User: What surface does this antibody Fv cover on its target, a bacterial GIY-YIG domain-containing protein?

Target: MDKHYVYIVKCKDDSLYTGYAKNVEQRVAKHNKGLGAKYTKVRRPVVLVYQEVYETKSEALKREYQIKQYSRNKKLALIKEG

Starting design: VH: QVQLQQPGTDLVKPGASVKLSCKASGYTSDNVWMHWVKQRPGQGLEWIGNINLNTGGTNQNEKFKNKATLTVDKSSSTAYMHLSSLTSEDSAVYYCAIRLSDNIYWGQGTTLTVSS VL: DIVMTQSQKFMSTSVGDRVSVTCKASQNVLDEVAWYQQKPGQSPKALIYSATNRISGVPDRFTGSGSGTDFTLTISDVQSEDLTEYFCEQRFSPFPTFGGGTKLEIK

Predicted starting complex, target first:
Amino acid sequence: MDKHYVYIVKCKDDSLYTGYAKNVEQRVAKHNKGLGAKYTKVRRPVVLVYQEVYETKSEALKREYQIKQYSRNKKLALIKEG
Amino acid sequence: QVQLQQPGTDLVKPGASVKLSCKASGYTSDNVWMHWVKQRPGQGLEWIGNINLNTGGTNQNEKFKNKATLTVDKSSSTAYMHLSSLTSEDSAVYYCAIRLSDNIYWGQGTTLTVSS
Amino acid sequence: DIVMTQSQKFMSTSVGDRVSVTCKASQNVLDEVAWYQQKPGQSPKALIYSATNRISGVPDRFTGSGSGTDFTLTISDVQSEDLTEYFCEQRFSPFPTFGGGTKLEIK
């Protein structure tokens, strides 16, 4: 059964980046190698601070979109409360 | 005020399964995570996993991947933890907990005894 | 996993003393540490969140300090009800981990 991850990484400059992956550990490693995203490449190292696992890609992508719409403060609350 | 209701005790035989419940009330957040924590007698606390009471998303400690399954009934705000293939190592108190920005609330715990 | 180490399993103290319980993280966890008290037969009770913030209703004699990897819970003017067990927890990663606990005992 495939797992679908929605995650947040904290970047070197304290910014937050939300993403989707089938393997969150591999995806974070790619970010730290500069092979992940433009945003994170220049803000390395990044560290995983939050994740959620879903059984379907559809659920995970819907949740990723929702979290990307949150303010920084709401993302921080999600991280602290999760 | 947040309240977490758990059954007090359960006695089961080795090899059986059990479903532990935790009913949450008194919270207003639209993103509430229910955490499950194991404590064996005289031992420390071990995080099992969590479930989002609003979305059903989960996280789980790899140690419990094949032991515990977390589900939620969103309409009643009740989280469940299914423990399978019980052994004496599963005898413990199992807590549920909710973390909010200014406090952490714990259930009273369910004492599970696995005895032959 | 981030390991939280409470190197002192037992500490002896007396009522009225000042005692410090320490907790060391295996990597930088910023200020994302909570402290719990647990009396025998009871659920954990949160004392401190975010390393230094006292939970409402917790007596002023409980003070949290530290950041990064080294964290301390200090109890000033120890009361008899404080002679119980204390745990730290990191919540920096998506996989929270607890320290092994420190029991305060009567000297």
């Amino acid at each position: 059964m495939d797992k679908h991850y929605v995650y947040i990484v904290k970047c070197k400059d304290d910014s937050l980046y939300t993403g989707y992956a089938k393997n969150v550990e591999q995806r974070v490693a790619k970010h730290n190698k500069g092979l992940g995203a433009k945003y994170t490449k220049v803000r390395r190292p990044v560290v995983l601070v939050y994740q959620e696992v879903y059984e379907t890609k559809s659920e995970a992508l819907k949740r990723e979109y929702q979290i990307k719409q949150y303010s920084r403060n709401k993302k921080l609350a999600l991280i602290k409360e999760g | 005020q947040v309240q977490l209701q758990q059954p007090g005790t359960d006695l089961v035989k080795p090899g059986a399964s059990v479903k532990l419940s935790c009913k949450a009330s008194g919270y207003t957040s639209d993103n509430v995570w229910m955490h499950w924590v194991k404590q064996r007698p005289g031992q420390g606390l071990e995080w099992i996993g969590n479930i989002n009471l609003n979305t059903g998303g989960t996280n789980q400690n790899e140690k419990f991947k094949n032991k515990a399954t977390l589900t939620v009934d969103k309409s009643s705000s009740t989280a469940y933890m299914h423990l399978s293939s019980l052994t004496s190592e599963d005898s413990a108190v199992y807590y549920c907990a909710i973390r909010l920005s200014d406090n952490i609330y714990w259930g009273q715990g369910t004492t599970l005894t696995v005895s032959s | 996993d981030i390991v939280m180490t409470q190197s002192q399993k037992f500490m002896s103290t007396s009522v009225g003393d000042r005692v410090s319980v320490t907790c060391k993280a295996s990597q930088n966890v910023l200020d994302e540490v909570a402290w719990y008290q647990q009396k025998p037969g009871q659920s954990p009770k949160a004392l401190i969140y975010s390393a230094t913030n006292r939970i409402s209703g917790v007596p002023d004699r409980f003070t949290g300090s530290g950041s990064g990897t080294d964290f301390t819970l200090t109890i000033s003017d120890v009361q008899s009800e404080d002679l119980t067990e204390y745990f730290c927890e990191q919540r920096f990663s998506p996989f929270p981990t607890f320290g092994g606990g420190t029991k305060l005992e009567i000297k």

Reply: It covers the strand residues from Val47 to Tyr54, a neighbouring patch with Arg63, Tyr70 and Lys74, and the C-terminal end through Gly82. The structures and all effects on binding come from computation, not experiment. Antibody residues carry H: or L: and are numbered sequentially along each chain; target residues have no prefix.

User: The first step is H:N31D. In CDR-H1, H:Asn31 hydrogen-bonds to Arg63 and Tyr70 and rests against Leu78. What happens?

Reply: Predicted affinity increases, making this the best design so far. H:Asp31 keeps the Tyr70 bond and forms a salt bridge with Arg63, while H:His35 gains contacts with Glu81 and Gly82. Adding charge at the same size probably suits the arginine.

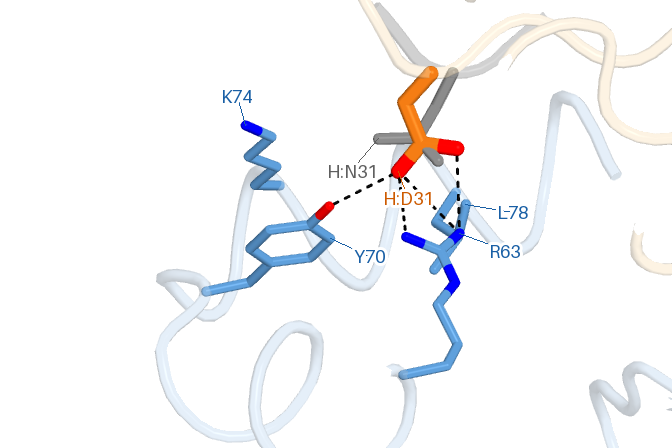
H:N31D near Arg63, Tyr70, Lys74 and Leu78, with the old side chain gray, the new one orange and target residues blue. These views use one predicted model apiece and draw its polar contacts as dashes; some don't hold up in repeat predictions, and the text doesn't count them.

User: What about L:F95Q in CDR-L3, where L:Phe95 lies against Gln51?

Reply: It scores below the best design so far and is dropped. L:Gln95 makes no lasting target contact, suggesting that a flexible amide cannot replace the ring's flat surface.

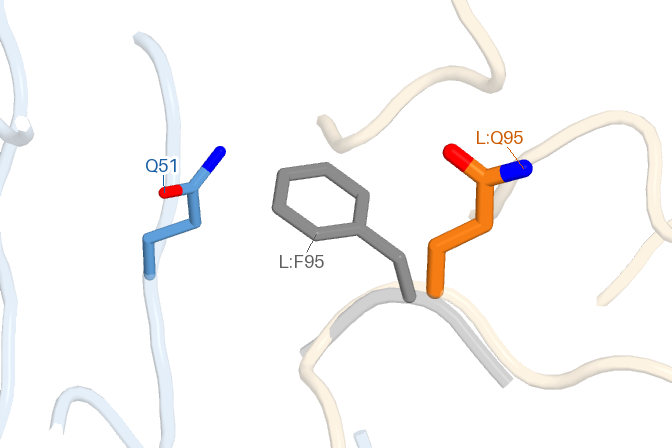
L:F95Q beside Gln51.

User: Next, H:W33H with H:R99K. H:Trp33 hydrogen-bonds to Tyr50 and contacts Tyr50, Glu52, Glu81 and Gly82; H:Arg99, in CDR-H3, leans on Glu81.

Reply: Predicted affinity decreases sharply, and neither swap is kept. The complex cannot be modelled reliably. Histidine may be too small for the tryptophan's space, but this step cannot separate the swaps.

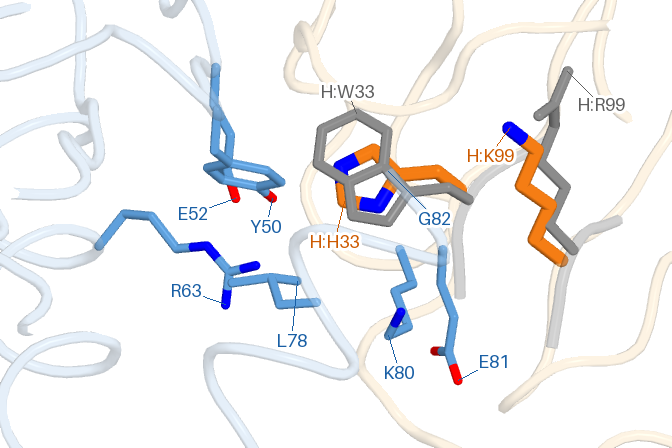
H:W33H and H:R99K overlaid on the earlier pose, near Tyr50, Glu52, Glu81 and Gly82.

User: And H:G57L with L:F92Y? H:Gly57, in CDR-H2, grazes Val53 and Tyr54, while L:Phe92 sits against Val47.

Reply: The pair scores far below the best design so far and is discarded. No dependable binding arrangement emerges. Leucine could crowd the strand, or the tyrosine hydroxyl could sit poorly by a nonpolar valine.

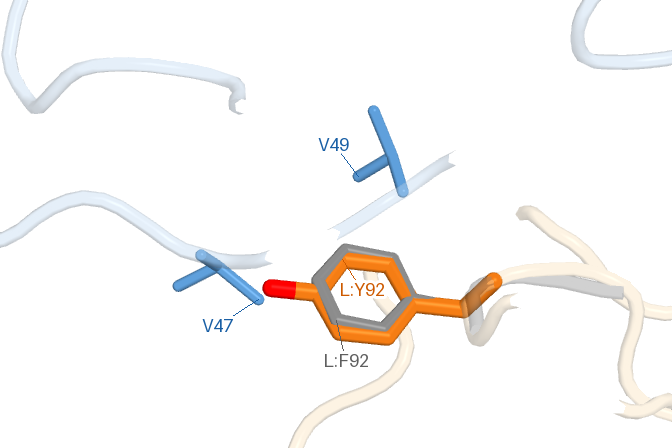
L:F92Y overlaid on the earlier pose, near Val47 and Val49.

User: L:Leu30, in CDR-L1, only brushes Lys10. What does L:L30E do?

Reply: It brings a large decrease in predicted affinity, so leucine stays. The antibody's placement becomes uncertain. Glutamate might seem a natural partner for lysine, and the contacts do not explain this result.

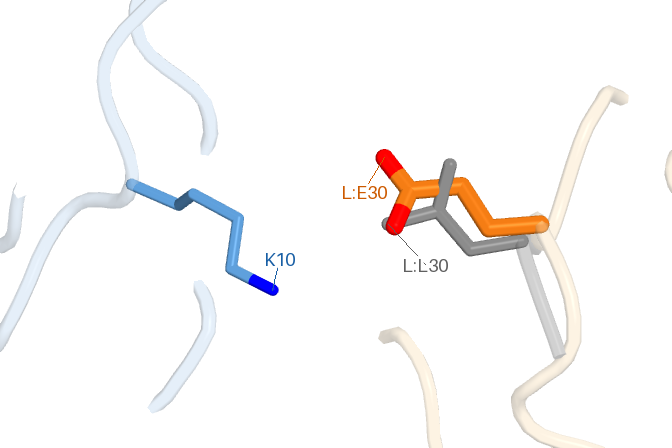
L:L30E overlaid on the earlier pose, near Lys10.

User: L:Arg91, in CDR-L3, hydrogen-bonds to the backbone of Lys80 and Gly82. How does L:R91Q fare?

Reply: Far below the best design so far, so it is set aside. There is no trustworthy model of the complex. Glutamine is shorter and neutral, and the target's C-terminal end may need a long, positive donor.

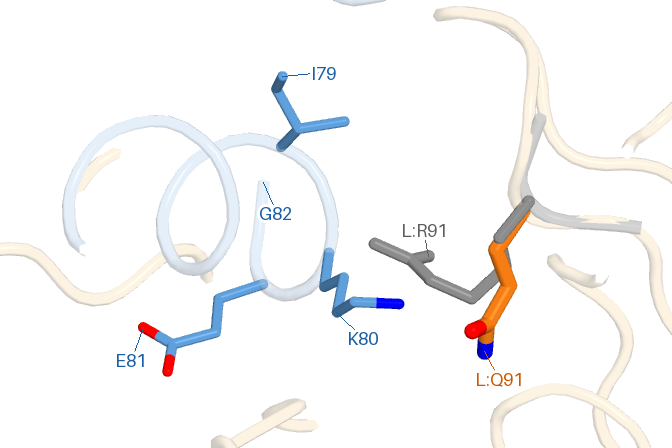
L:R91Q overlaid on the earlier pose, near Ile79, Lys80, Glu81 and Gly82.

User: Now L:R91K at that position, together with H:S101N. The backbone of H:Ser101, in CDR-H3, hydrogen-bonds to Glu81.

Reply: Predicted affinity increases greatly, and both swaps enter the best design so far. H:Asn101 retains the backbone bond. L:Lys91 bonds to the backbone of Ile79 and Gly82, while L:Glu32 loses a salt bridge with Lys80. Lysine may fit this chain end better while preserving the charge, though neither swap can be credited alone.

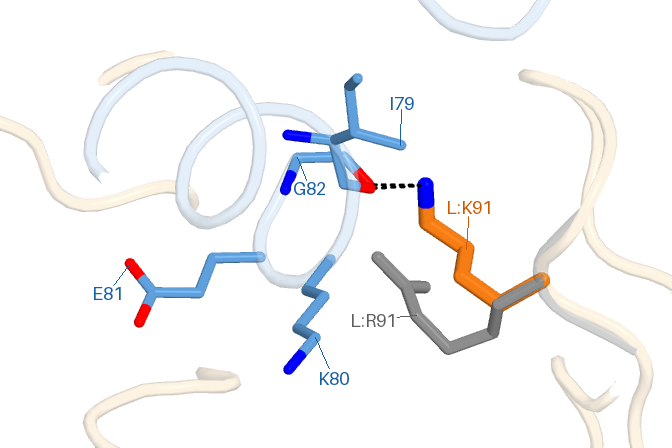
L:R91K beside Ile79, Lys80, Glu81 and Gly82.

User: In CDR-H2, H:Thr55 hydrogen-bonds to Tyr54 and touches both it and Arg63. What comes of H:T55F?

Reply: This one scores above its parent and becomes the best design so far. H:Phe55 gives up Tyr54 and lies against the helix residues Arg63 and Gln66. A broad ring over their long side chains probably outweighs the lost hydrogen bond.

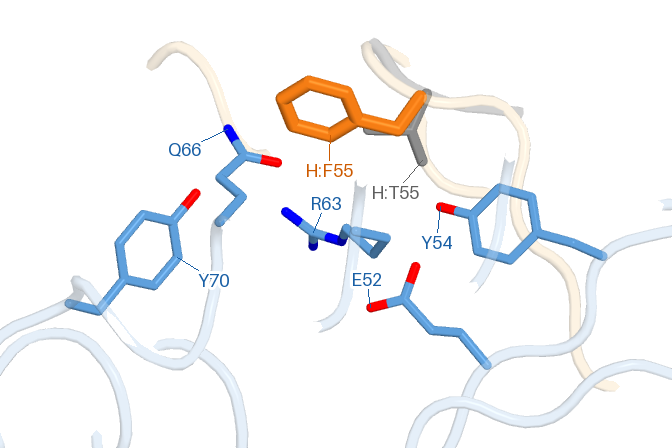
H:T55F among Tyr54, Arg63 and Gln66.

User: What about H:G57V, with H:Gly57 now skimming Glu52, Val53 and Tyr54?

Reply: Predicted affinity decreases steeply, so glycine remains. The model offers no convincing placement. A side chain may obstruct the backbone pairing of neighbouring H:Thr58 with Val53, or the loop may need glycine's flexibility.

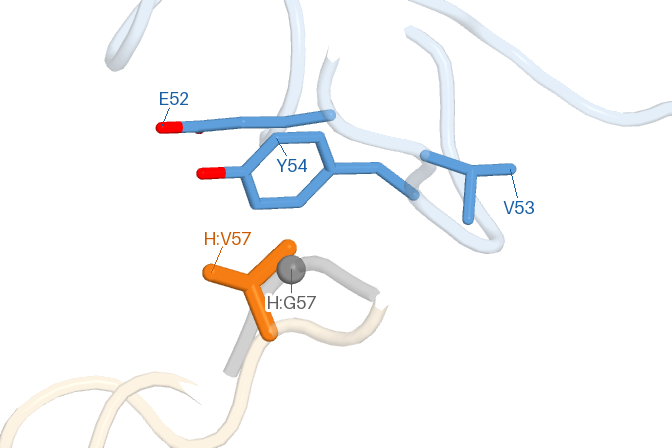
H:G57V near Glu52, Val53 and Tyr54.

User: And H:R99K alone, where the arginine rests on Glu81?

Reply: It scores about level with the best design so far, which keeps arginine. H:Lys99 also contacts Glu81, so either long, positive residue seems to serve. That points to H:W33H as the trouble in the earlier pair, although the background has since changed.

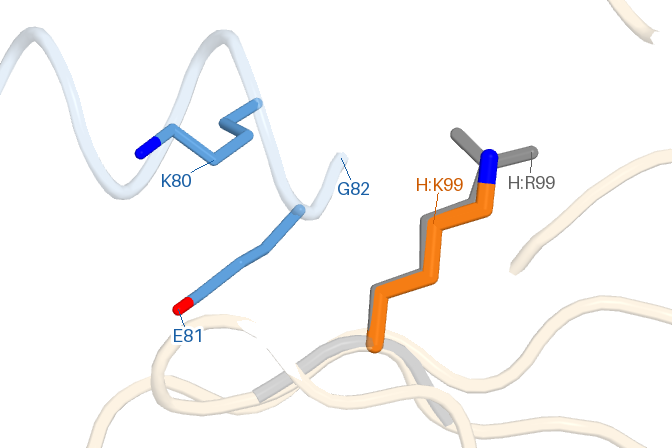
H:R99K beside Lys80, Glu81 and Gly82.

User: H:Asp31 has its salt bridge with Arg63 and hydrogen bond to Tyr70. What follows from H:D31G?

Reply: A large decrease in predicted affinity, and the swap is dropped. H:Gly31 has no persistent target contact, and L:Lys91 trades its Gly82 bond for one to Lys80. Losing the anchor on Arg63 and Tyr70 is the likely cause.

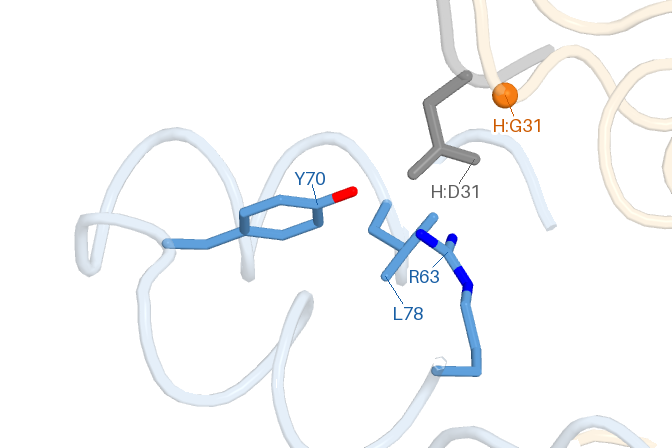
H:D31G near Arg63, Tyr70 and Leu78.

User: How about H:W33Q? The tryptophan still bonds to Tyr50 and spans Tyr50, Glu52, Glu81 and Gly82.

Reply: It scores below the best design so far, so tryptophan stays. H:Gln33 preserves the hydrogen bond but packs only against Gly82, and H:Asp31 ends up near the like-charged Glu52. The ring's breadth appears to matter beyond its hydrogen bond.

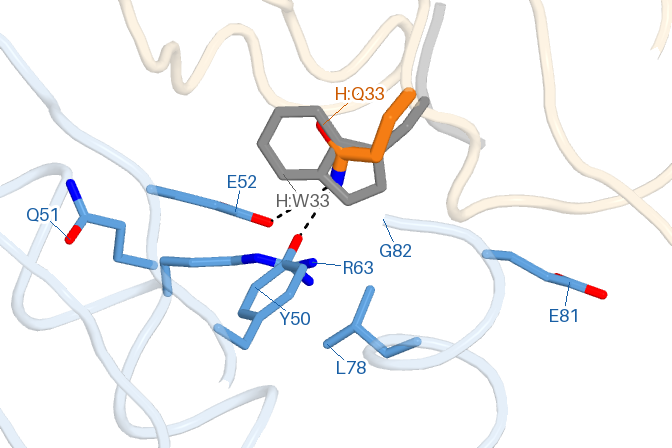
H:W33Q among Tyr50, Glu52, Glu81 and Gly82.

User: What does H:G57I do, given the glycine's faint contact with Glu52, Val53 and Tyr54?

Reply: Predicted affinity decreases heavily, and isoleucine is not adopted. As with valine, the binding geometry is unresolved, consistent with a tight space or a turn that needs glycine.

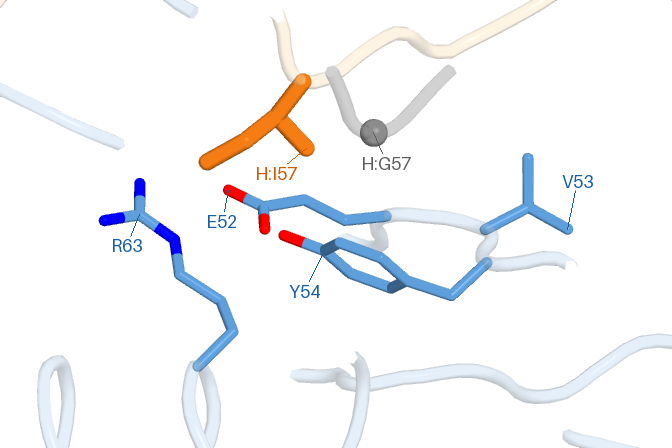
H:G57I near Glu52, Val53 and Tyr54.

User: H:D31E lengthens the acid that holds Arg63 and Tyr70. With what result?

Reply: Predicted affinity is essentially unchanged, and aspartate stays. H:Glu31 keeps both interactions but approaches the negative Glu52. H:Trp33 exchanges Glu52 for Leu78, and H:Asn59 loses its bond to the Gln51 backbone. The charge seems to count more than the length.

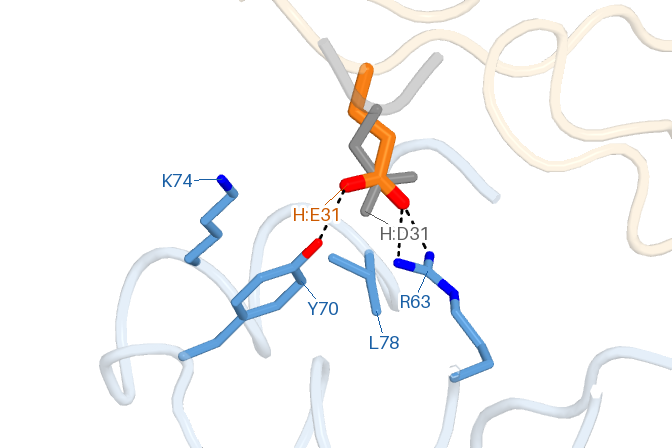
H:D31E near Arg63, Tyr70, Lys74 and Leu78.

User: And H:R99I, replacing the arginine against Glu81?

Reply: That scores far below the best design so far and is discarded. H:Ile99 still touches Glu81, but the antibody shifts and L:Lys91 loses its bonds to Ile79 and Gly82. A branched, uncharged residue probably cannot hold this acidic end in position.

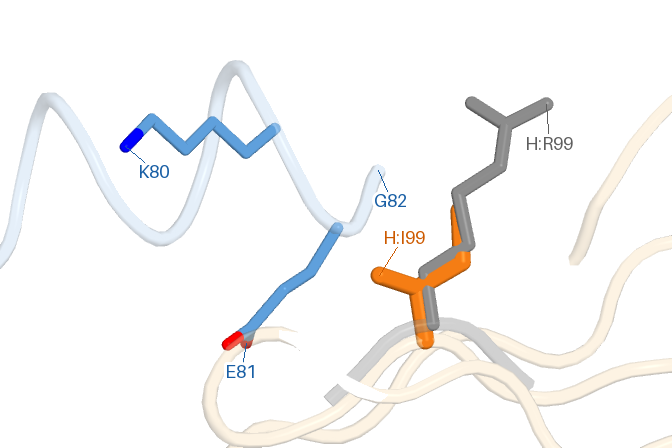
H:R99I beside Lys80, Glu81 and Gly82.

User: What about H:G57N with H:R99L? The glycine skirts Glu52, Val53 and Tyr54, and the arginine meets Glu81.

Reply: Together they cause a large decrease in predicted affinity, and neither is kept. No reliable complex is found. Either could be responsible, since one replaces the glycine and the other removes the charge beside Glu81.

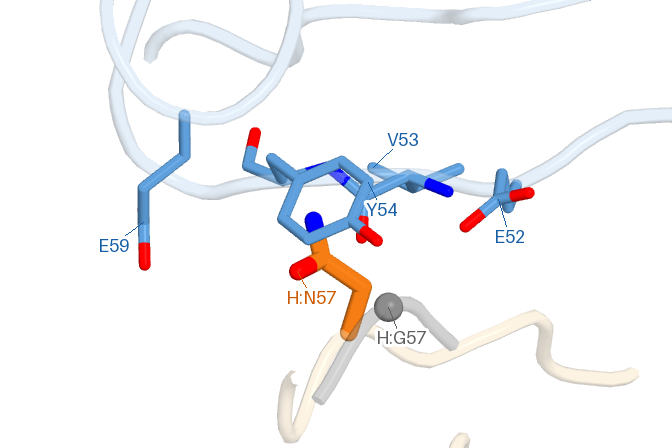
H:G57N overlaid on the earlier pose, near Glu52, Val53, Tyr54 and Glu59.

User: Which design is best overall?

Reply: The one carrying H:N31D, H:T55F, H:S101N and L:R91K. It scores far above the start, with a confidently modelled interface.

Its sequence: VH: QVQLQQPGTDLVKPGASVKLSCKASGYTSDDVWMHWVKQRPGQGLEWIGNINLNFGGTNQNEKFKNKATLTVDKSSSTAYMHLSSLTSEDSAVYYCAIRLNDNIYWGQGTTLTVSS VL: DIVMTQSQKFMSTSVGDRVSVTCKASQNVLDEVAWYQQKPGQSPKALIYSATNRISGVPDRFTGSGSGTDFTLTISDVQSEDLTEYFCEQKFSPFPTFGGGTKLEIK

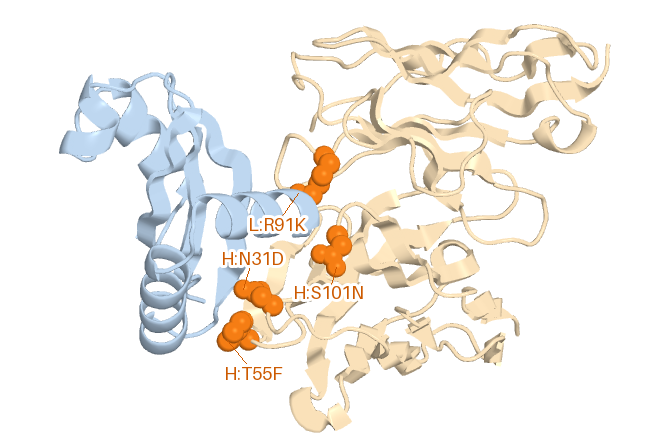
The whole final complex, with the target pale blue, the binder pale orange and side chains that differ from the start as orange spheres.

User: So what does this target want from a binder?

Reply: The predictions favor an acid at H:31 for Arg63 and Tyr70, phenylalanine at H:55 over Arg63 and Gln66, and tryptophan at H:33 between the strand and the C-terminal end. That end suits long, positive residues: arginine or lysine at H:99, and lysine at L:91, tested only alongside H:Asn101.

Along the strand, they favor keeping H:Gly57 and L:Phe95. H:Thr58, H:Asn59, L:Phe92 and L:Pro94 also line it, and H:Asp30 pairs with Lys74, though their individual contributions are untested.

They argue against bulk at H:57, smaller side chains at H:33, glycine at H:31, glutamate at L:30, and removing the positive charge at H:99 or L:91.